# Designing a minibinder against a halobacterial beta-lactamase domain protein

A tryptophan sits in a loop between helical stretches of the target, a beta-lactamase domain protein from Halobacteria. Around it lie aromatic and aliphatic side chains, bordered by arginines. A 92-residue minibinder lays two helices across this site.

Target sequence: MRIPWNIESHLREEQVGTEVADGVYQLCSTMTNMYLIEGDDGLTLVDAGLPAHMDLLQAGLERIEADISDINAVILTHIDPDHIGLAEPLRKEGIPVWVHEDGEEVALEGLGKPPIGFFLLMWRPAFVRFIRALMKDGMGDEEPIAEVNTFTEGQVLDVPGQPEVIHTPGHREGHCSFWLPDSRILFAGDALITLDIMSGKAVDPEPVRGGDLFNFNKEQQEDSARKLATLGQVSLLPGHVDPWRGDLGELYSPAD

Starting binder: MEEEEEEELEEIIEFIAKFLKYFKKYYNVKGVELEYDDDEIKIKVYFYDPNDPDDYYVFTFTIPLKGRSVEEVLVDFLKKLSEVLLEYLKKQ

The predicted pose of the binder on its target:
């Protein structure tokens, strides 16, 4: 099931190991992205999708002539149901899972209670279509992550691709983006996405909409977007849907 | 036809049951009951009484099925569940 990205279309093409930057492959279903970073010694998986996305991962790996044993690490941008679905299954295969230290407790204990406004406003038709698709792919069925490793702001991870951690809180407190400075590739997670989830329309990179329905702190989201904008020209790989290329500084002024 | 209607009903029931399980996890819910036939779905939500741990509040609502799309049914379910939650919270 795909969430339509415009009013007149209910179809969204899946991405099954599509090379979106040199040595970086997109896996997208249900408008949710995972990425594979090819390094010298194997692969790094960025985010872990939904529980049903194991088939997507396996198909994408097959397309690039790899398999699960080639994945050296899972690095998570944040702990949401649609970004952790494969984390515990892959950990059971021997693959270490990495999260920001502020996300460790939620990862180990499970997702906390959504804000009350979520349950009071969840019935809007566009949101219902989104949740319906996520639940068909296993949202709510994710396994608790039994053990995680942690990273912090500025750390260069010793995993394939050697991504640099940028702490980008707001959507969640432990939210991080990952930066490949030599190639100027930014894995933005949900700090900046290219989809308006309320309308299904493609947009230039923006923080996840919905205020308190989807986010824990709107002011932090805006600060994080401005922080990422200081990177300037990037190839941006969001947590949801289409990659984007451009100068983030042109979208987000540091002015007050 | 009849097979398509059965598939749609299965999807609706699976969504509602799963969502109620999720809802129960996060609120002071003693239990939920889900009953249905071809015409409607009936839902009861039992909340613990904060003033008497041996008692509870019961909220009941129904969701008509005839002549409605899956989306319309799910929107109606989620709207009515939100109204039930709001009403329970007013008793706090």

All structures and binding outcomes here come from computation, and none is measured.

Initially, the binder's first helix meets target F119, M122 and M135, while its second runs from target R129 and R132 past W123 to L120. Each trial makes substitutions in the baseline, the best binder so far, and is judged against it.

## 1. F19Y/E71D

What happens when a first-helix ring gains a hydroxyl and a second-helix acid shortens?

Result: The predicted effect of F19Y/E71D is negative, so the baseline stays. Y19 keeps target F119 and M135 but loses M122. D71 gives up packing against target R129, although its salt bridges now reach R132 as well. Lost packing may outweigh the added charge pairing.

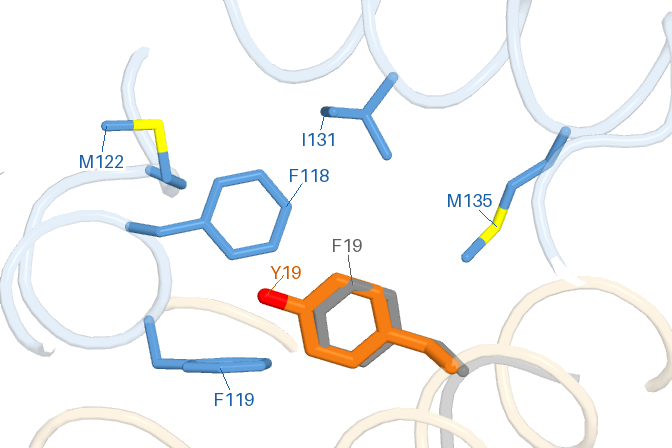
F19Y beside target F119, M122 and M135, with the old side chain gray, the new one orange and target residues blue. In every panel, a dashed line is a polar contact in that particular model; the text follows the consensus of the predictions, so the two can differ.

## 2. F15Y/K18Q/F19M/L74N

How does the site respond to these mostly more polar side chains?

Result: F15Y/K18Q/F19M/L74N is computed to be strongly unfavorable and is dropped. No reliable binding pose emerges. In the baseline, F15 and F19 flank target M135, L74 rests on target R132, and K18 pairs with target D141. Disturbing hydrophobic packing and a salt bridge together may be too much.

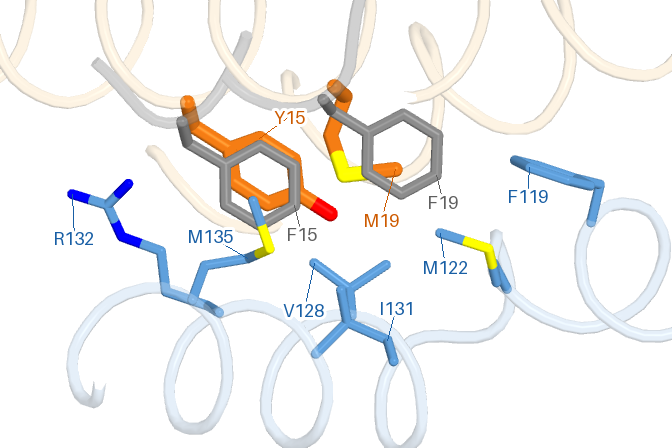
F19M and F15Y near target F119, M122, I131 and M135.

## 3. E4K/F19Y/V75I/L78G

What if tyrosine returns alongside a charge reversal and resized second-helix residues?

Result: E4K/F19Y/V75I/L78G has a positive predicted effect and becomes the baseline. Y19 keeps the phenylalanine's contacts, adds packing on target F118 and hydrogen-bonds to its backbone. I75 adds target W123 to P125 and V128. G78 surrenders most of the leucine's contact with target M122, W123 and V128, and position 4 has no lasting contact either way. Removing the leucine may let the tyrosine settle differently than in trial 1, though no substitution is isolated.

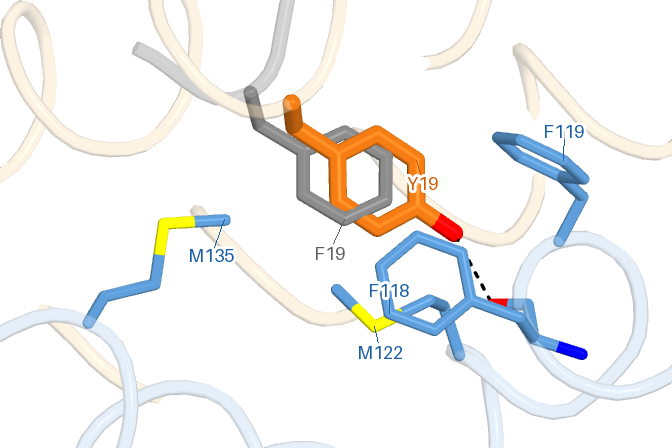
F19Y with target F118, F119, M122 and M135.

## 4. Y27N/E71D/L74T/L86M

How do smaller side chains in the loop and by the target's arginines fare, together with a methionine?

Result: The predictions are favorable for Y27N/E71D/L74T/L86M, which is carried forward. D71 keeps its packing and salt bridge with target R129 and adds a bridge to R132. T74 loses target V128 but hydrogen-bonds to R132. N27 and M86 preserve contact with target F119 and L120, respectively. Short polar groups plausibly suit the arginines, even though binder E11 loses its bridge to R132.

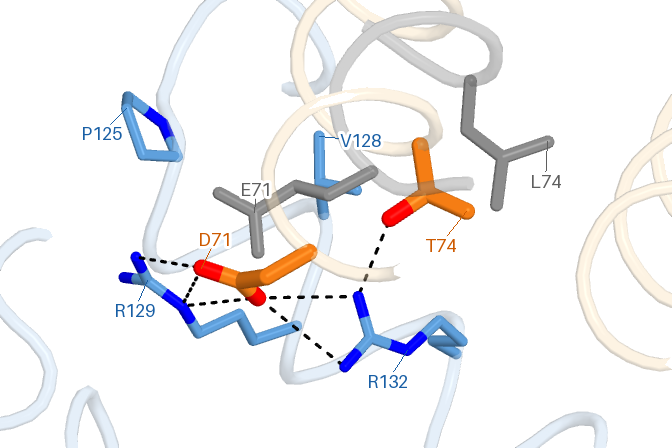
E71D and L74T beside target V128, R129 and R132.

## 5. F15L/F23Y/N27Y/I75L

What comes of restoring the loop tyrosine amid three conservative swaps?

Result: The predicted effect of F15L/F23Y/N27Y/I75L is sharply negative, and the baseline stands. The binder finds no dependable pose. Previously, F15 lay against target I131, R132 and M135, F23 and N27 against F119, and I75 against P125 and V128. Since earlier baselines accommodate Y27, the other shape changes seem likelier causes.

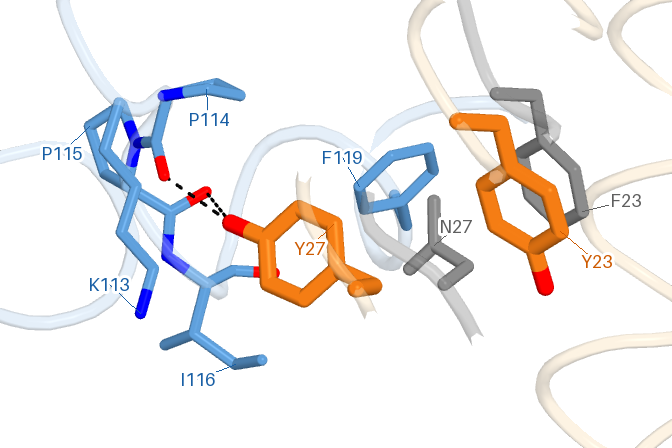
N27Y and F23Y near target P114, I116 and F119.

## 6. F15S/N27V

What follows when a helix ring becomes serine and the loop turns more hydrophobic?

Result: F15S/N27V is set aside, as it is computed to be highly unfavorable. V27 adds target I116 to F119. S15, however, only grazes target R132 and loses I131 and M135. Serine probably leaves uncovered a hydrophobic patch that the ring filled.

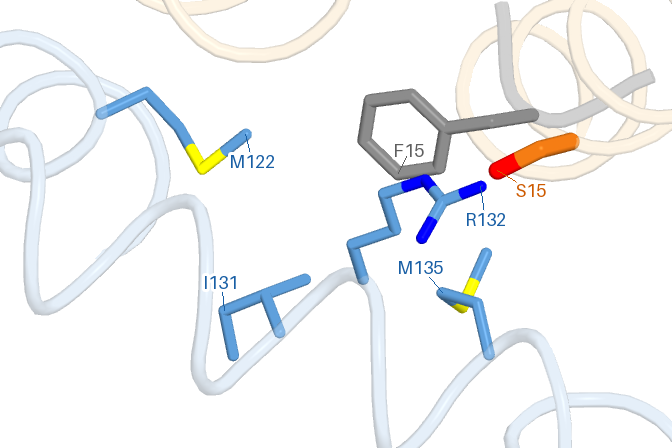
F15S with target I131, R132 and M135.

## 7. Y22F/D71P/K79N/L85I

What is the effect of removing a hydroxyl while placing proline and two other changes in the second helix?

Result: Y22F/D71P/K79N/L85I has a large negative predicted effect and is not kept. The pose shifts. F22 and I85 gain neighbors, but P71 touches target W5 instead of bridging to R129 and R132. N79 packs on target W123 without the former backbone hydrogen bond to M122, and binder K18 loses target D141. The missing polar anchors likely matter more than the added packing.

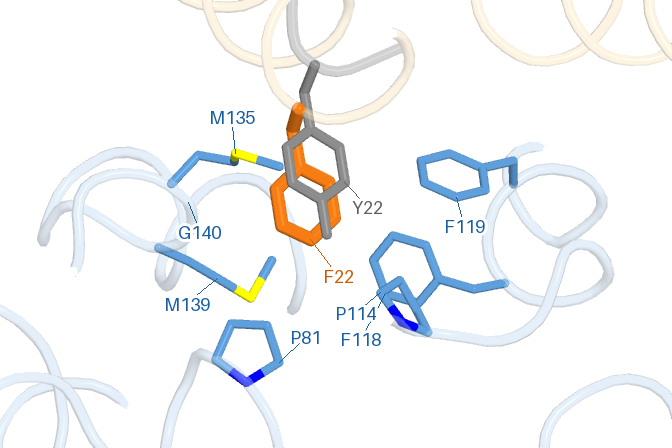
Y22F among target P114, F118, F119 and M135.

## 8. Y22I/F23H/D71N/S82T

How does the binder fare with altered first-helix rings, a neutralized acid and a branched hydroxyl residue?

Result: For Y22I/F23H/D71N/S82T, the computed outcome is very unfavorable, leaving the baseline unchanged. No trustworthy pose is found. Y22 and F23 had covered target F119, D71 had paired with the target's arginines, and S82 had sat against target L120, M122 and W123. Both aromatic packing and charge pairing may suffer.

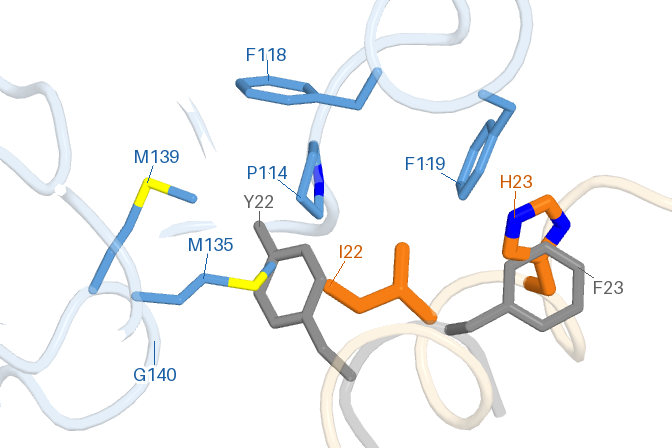
Y22I and F23H near target P114, F118 and F119.

## 9. V70I/D71N/K79G/L89I

What if the changes, including that neutral amide, stay within the second helix?

Result: V70I/D71N/K79G/L89I is computed to be unfavorable and is discarded. N71 loses the salt bridges to target R129 and R132, and binder T74 loses its hydrogen bond. I70 remains peripheral, while I89 leaves target I116 and just brushes L120. G79 retains the backbone bond to target M122, which needs no side chain. The lost charge is a plausible cause, despite new salt bridges from binder E11.

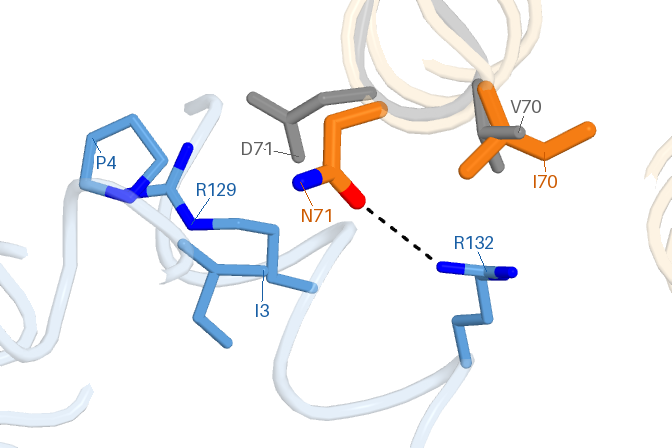
D71N and V70I beside target R129 and R132.

## 10. F23E/I75V/M86K/L89A

What happens when hydrophobic residues become charged or smaller?

Result: The predicted effect of F23E/I75V/M86K/L89A is heavily negative, so none is retained. There is no credible pose. The replaced residues had touched target F119, P125, V128, L120 and I116, all nonpolar. Glutamate against F119 looks especially ill-suited, but the blame cannot be separated.

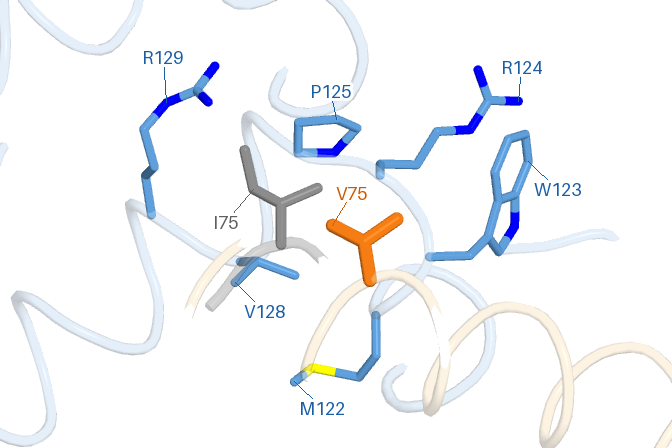
I75V near target W123, P125 and V128.

## 11. Y22F/M86R

How does phenylalanine at 22 fare when paired with an arginine late in the second helix?

Result: Y22F/M86R is computed to be favorable and becomes the baseline. F22 keeps target F118, F119 and M135 while releasing P114 and G140, and binder Y19 regains F119. R86 still packs on target L120 and now hydrogen-bonds to its backbone. Arginine's long stem and polar tip may suit that dual role, though either substitution could supply the gain.

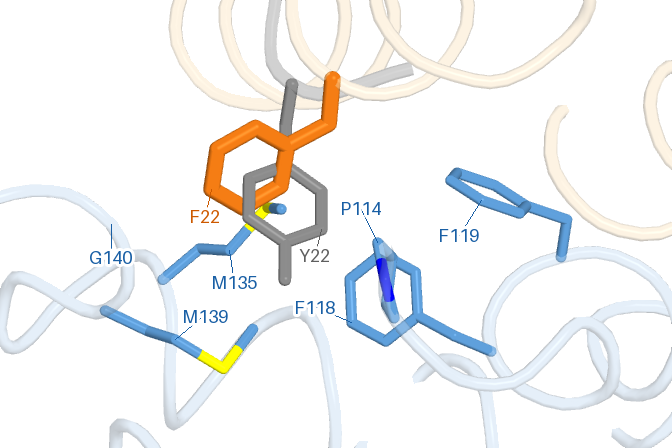
Y22F with target F118, F119 and M135.

## 12. F22W/D71W/T74R/R86E

What do two tryptophans and two charge changes bring?

Result: F22W/D71W/T74R/R86E is dropped, with a strongly negative predicted effect. W22 adds target P114 and M139, but W71 exchanges salt bridges for packing. R74 puts positive charge beside target R132 where threonine had hydrogen-bonded. E86 loses the backbone bond to target L120 and scarcely reaches it. Repulsion and lost polar bonds probably outweigh the extra bulk.

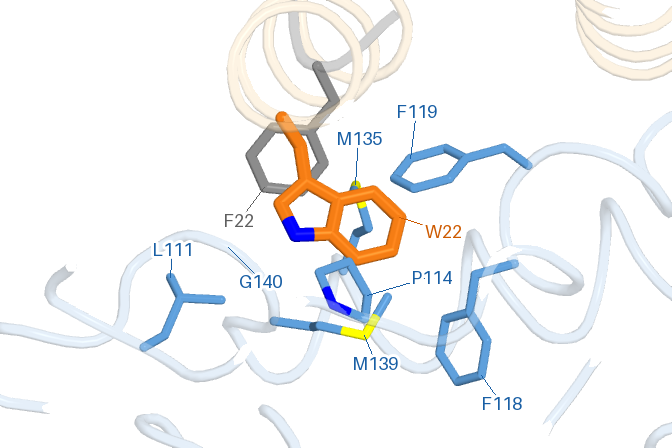
F22W among target P114, F118, F119, M135 and M139.

## 13. F15E/S82W

What if one helix trades a ring for an acid while the other gains a ring?

Result: The computed outcome for F15E/S82W is markedly unfavorable, and the baseline holds. W82 adds target W123 and a backbone hydrogen bond to L120. E15 forms a salt bridge with target R132 but abandons M135, while binder Y19 and F22 both lose target F118. The first helix appears to fit less well without F15.

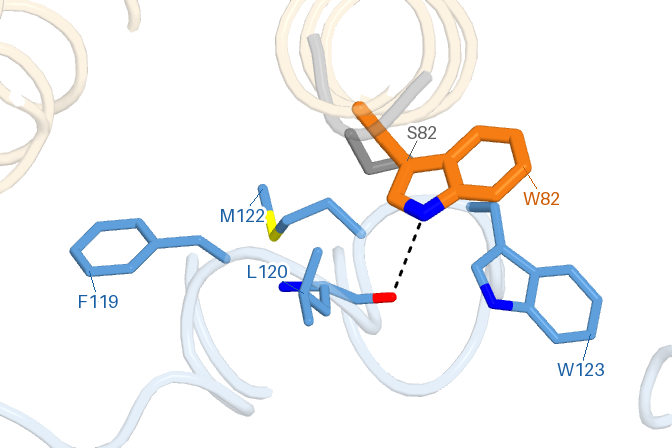
S82W beside target L120, M122 and W123.

## 14. Y26W/T74M/I75F/R86W

How does the site take larger hydrophobic side chains on both helices?

Result: Y26W/T74M/I75F/R86W has a negative predicted effect and is not adopted. W26 matches the tyrosine's contacts with target G112, K113, P114 and F119, and F75 adds target W5 and R129. M74 and W86 still pack but lose the hydrogen bonds to target R132 and L120, which may explain the decline.

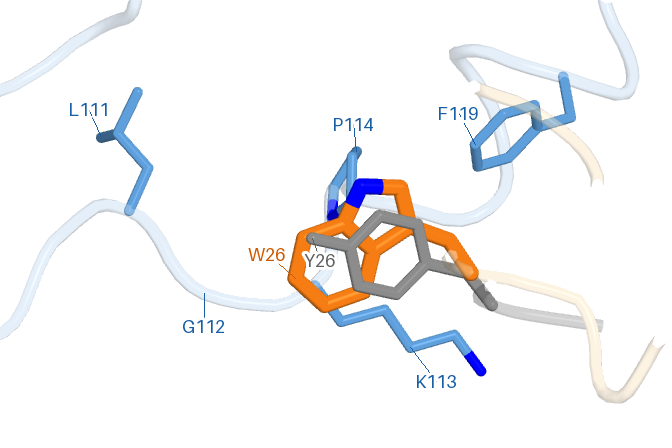
Y26W against target G112, K113, P114 and F119.

## What this target wants

The best design comes from trial 11. It carries E4K/F19Y/Y22F/Y27N/E71D/L74T/V75I/L78G/L86R and is predicted to be far more favorable than the start, with a confidently modelled interface.

Final binder: MEEKEEEELEEIIEFIAKYLKFFKKYNNVKGVELEYDDDEIKIKVYFYDPNDPDDYYVFTFTIPLKGRSVDEVTIDFGKKLSEVLREYLKKQ

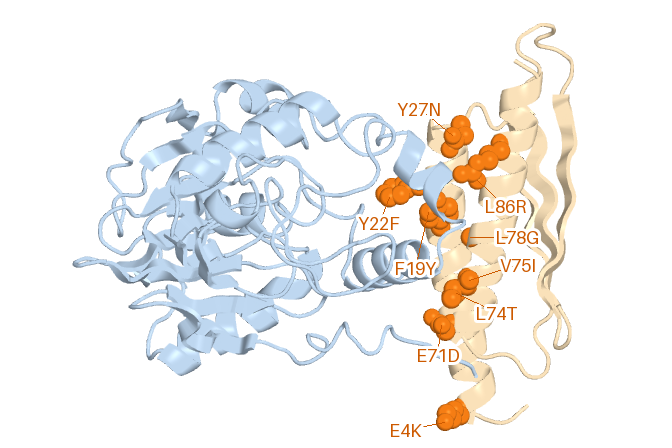
The final complex, with the target pale blue, the binder pale orange and side chains that differ from the start as orange spheres.

On the first helix, the predictions favor aromatic residues: F15 against target R132 and M135, and Y19, F22, F23 and Y26 around target F119. Y19 also hydrogen-bonds to the backbone of target F118, while K18 supplies a positive charge for target D141.

On the second helix, they favor acidic D71 and small, polar T74 facing the target's arginines, I75 against target P125 and V128, and glycine at 78. Binder S82, L85, R86 and L89 cover target L120, with R86 also bonding to its backbone.

The predictions argue against replacing F15 or F23, removing the charge at 71, placing arginine at 74, or trading hydrogen bonds for bulk. These lessons come from combined substitutions, and context matters: F19Y, E71D and Y22F each appear in both favorable and unfavorable trials.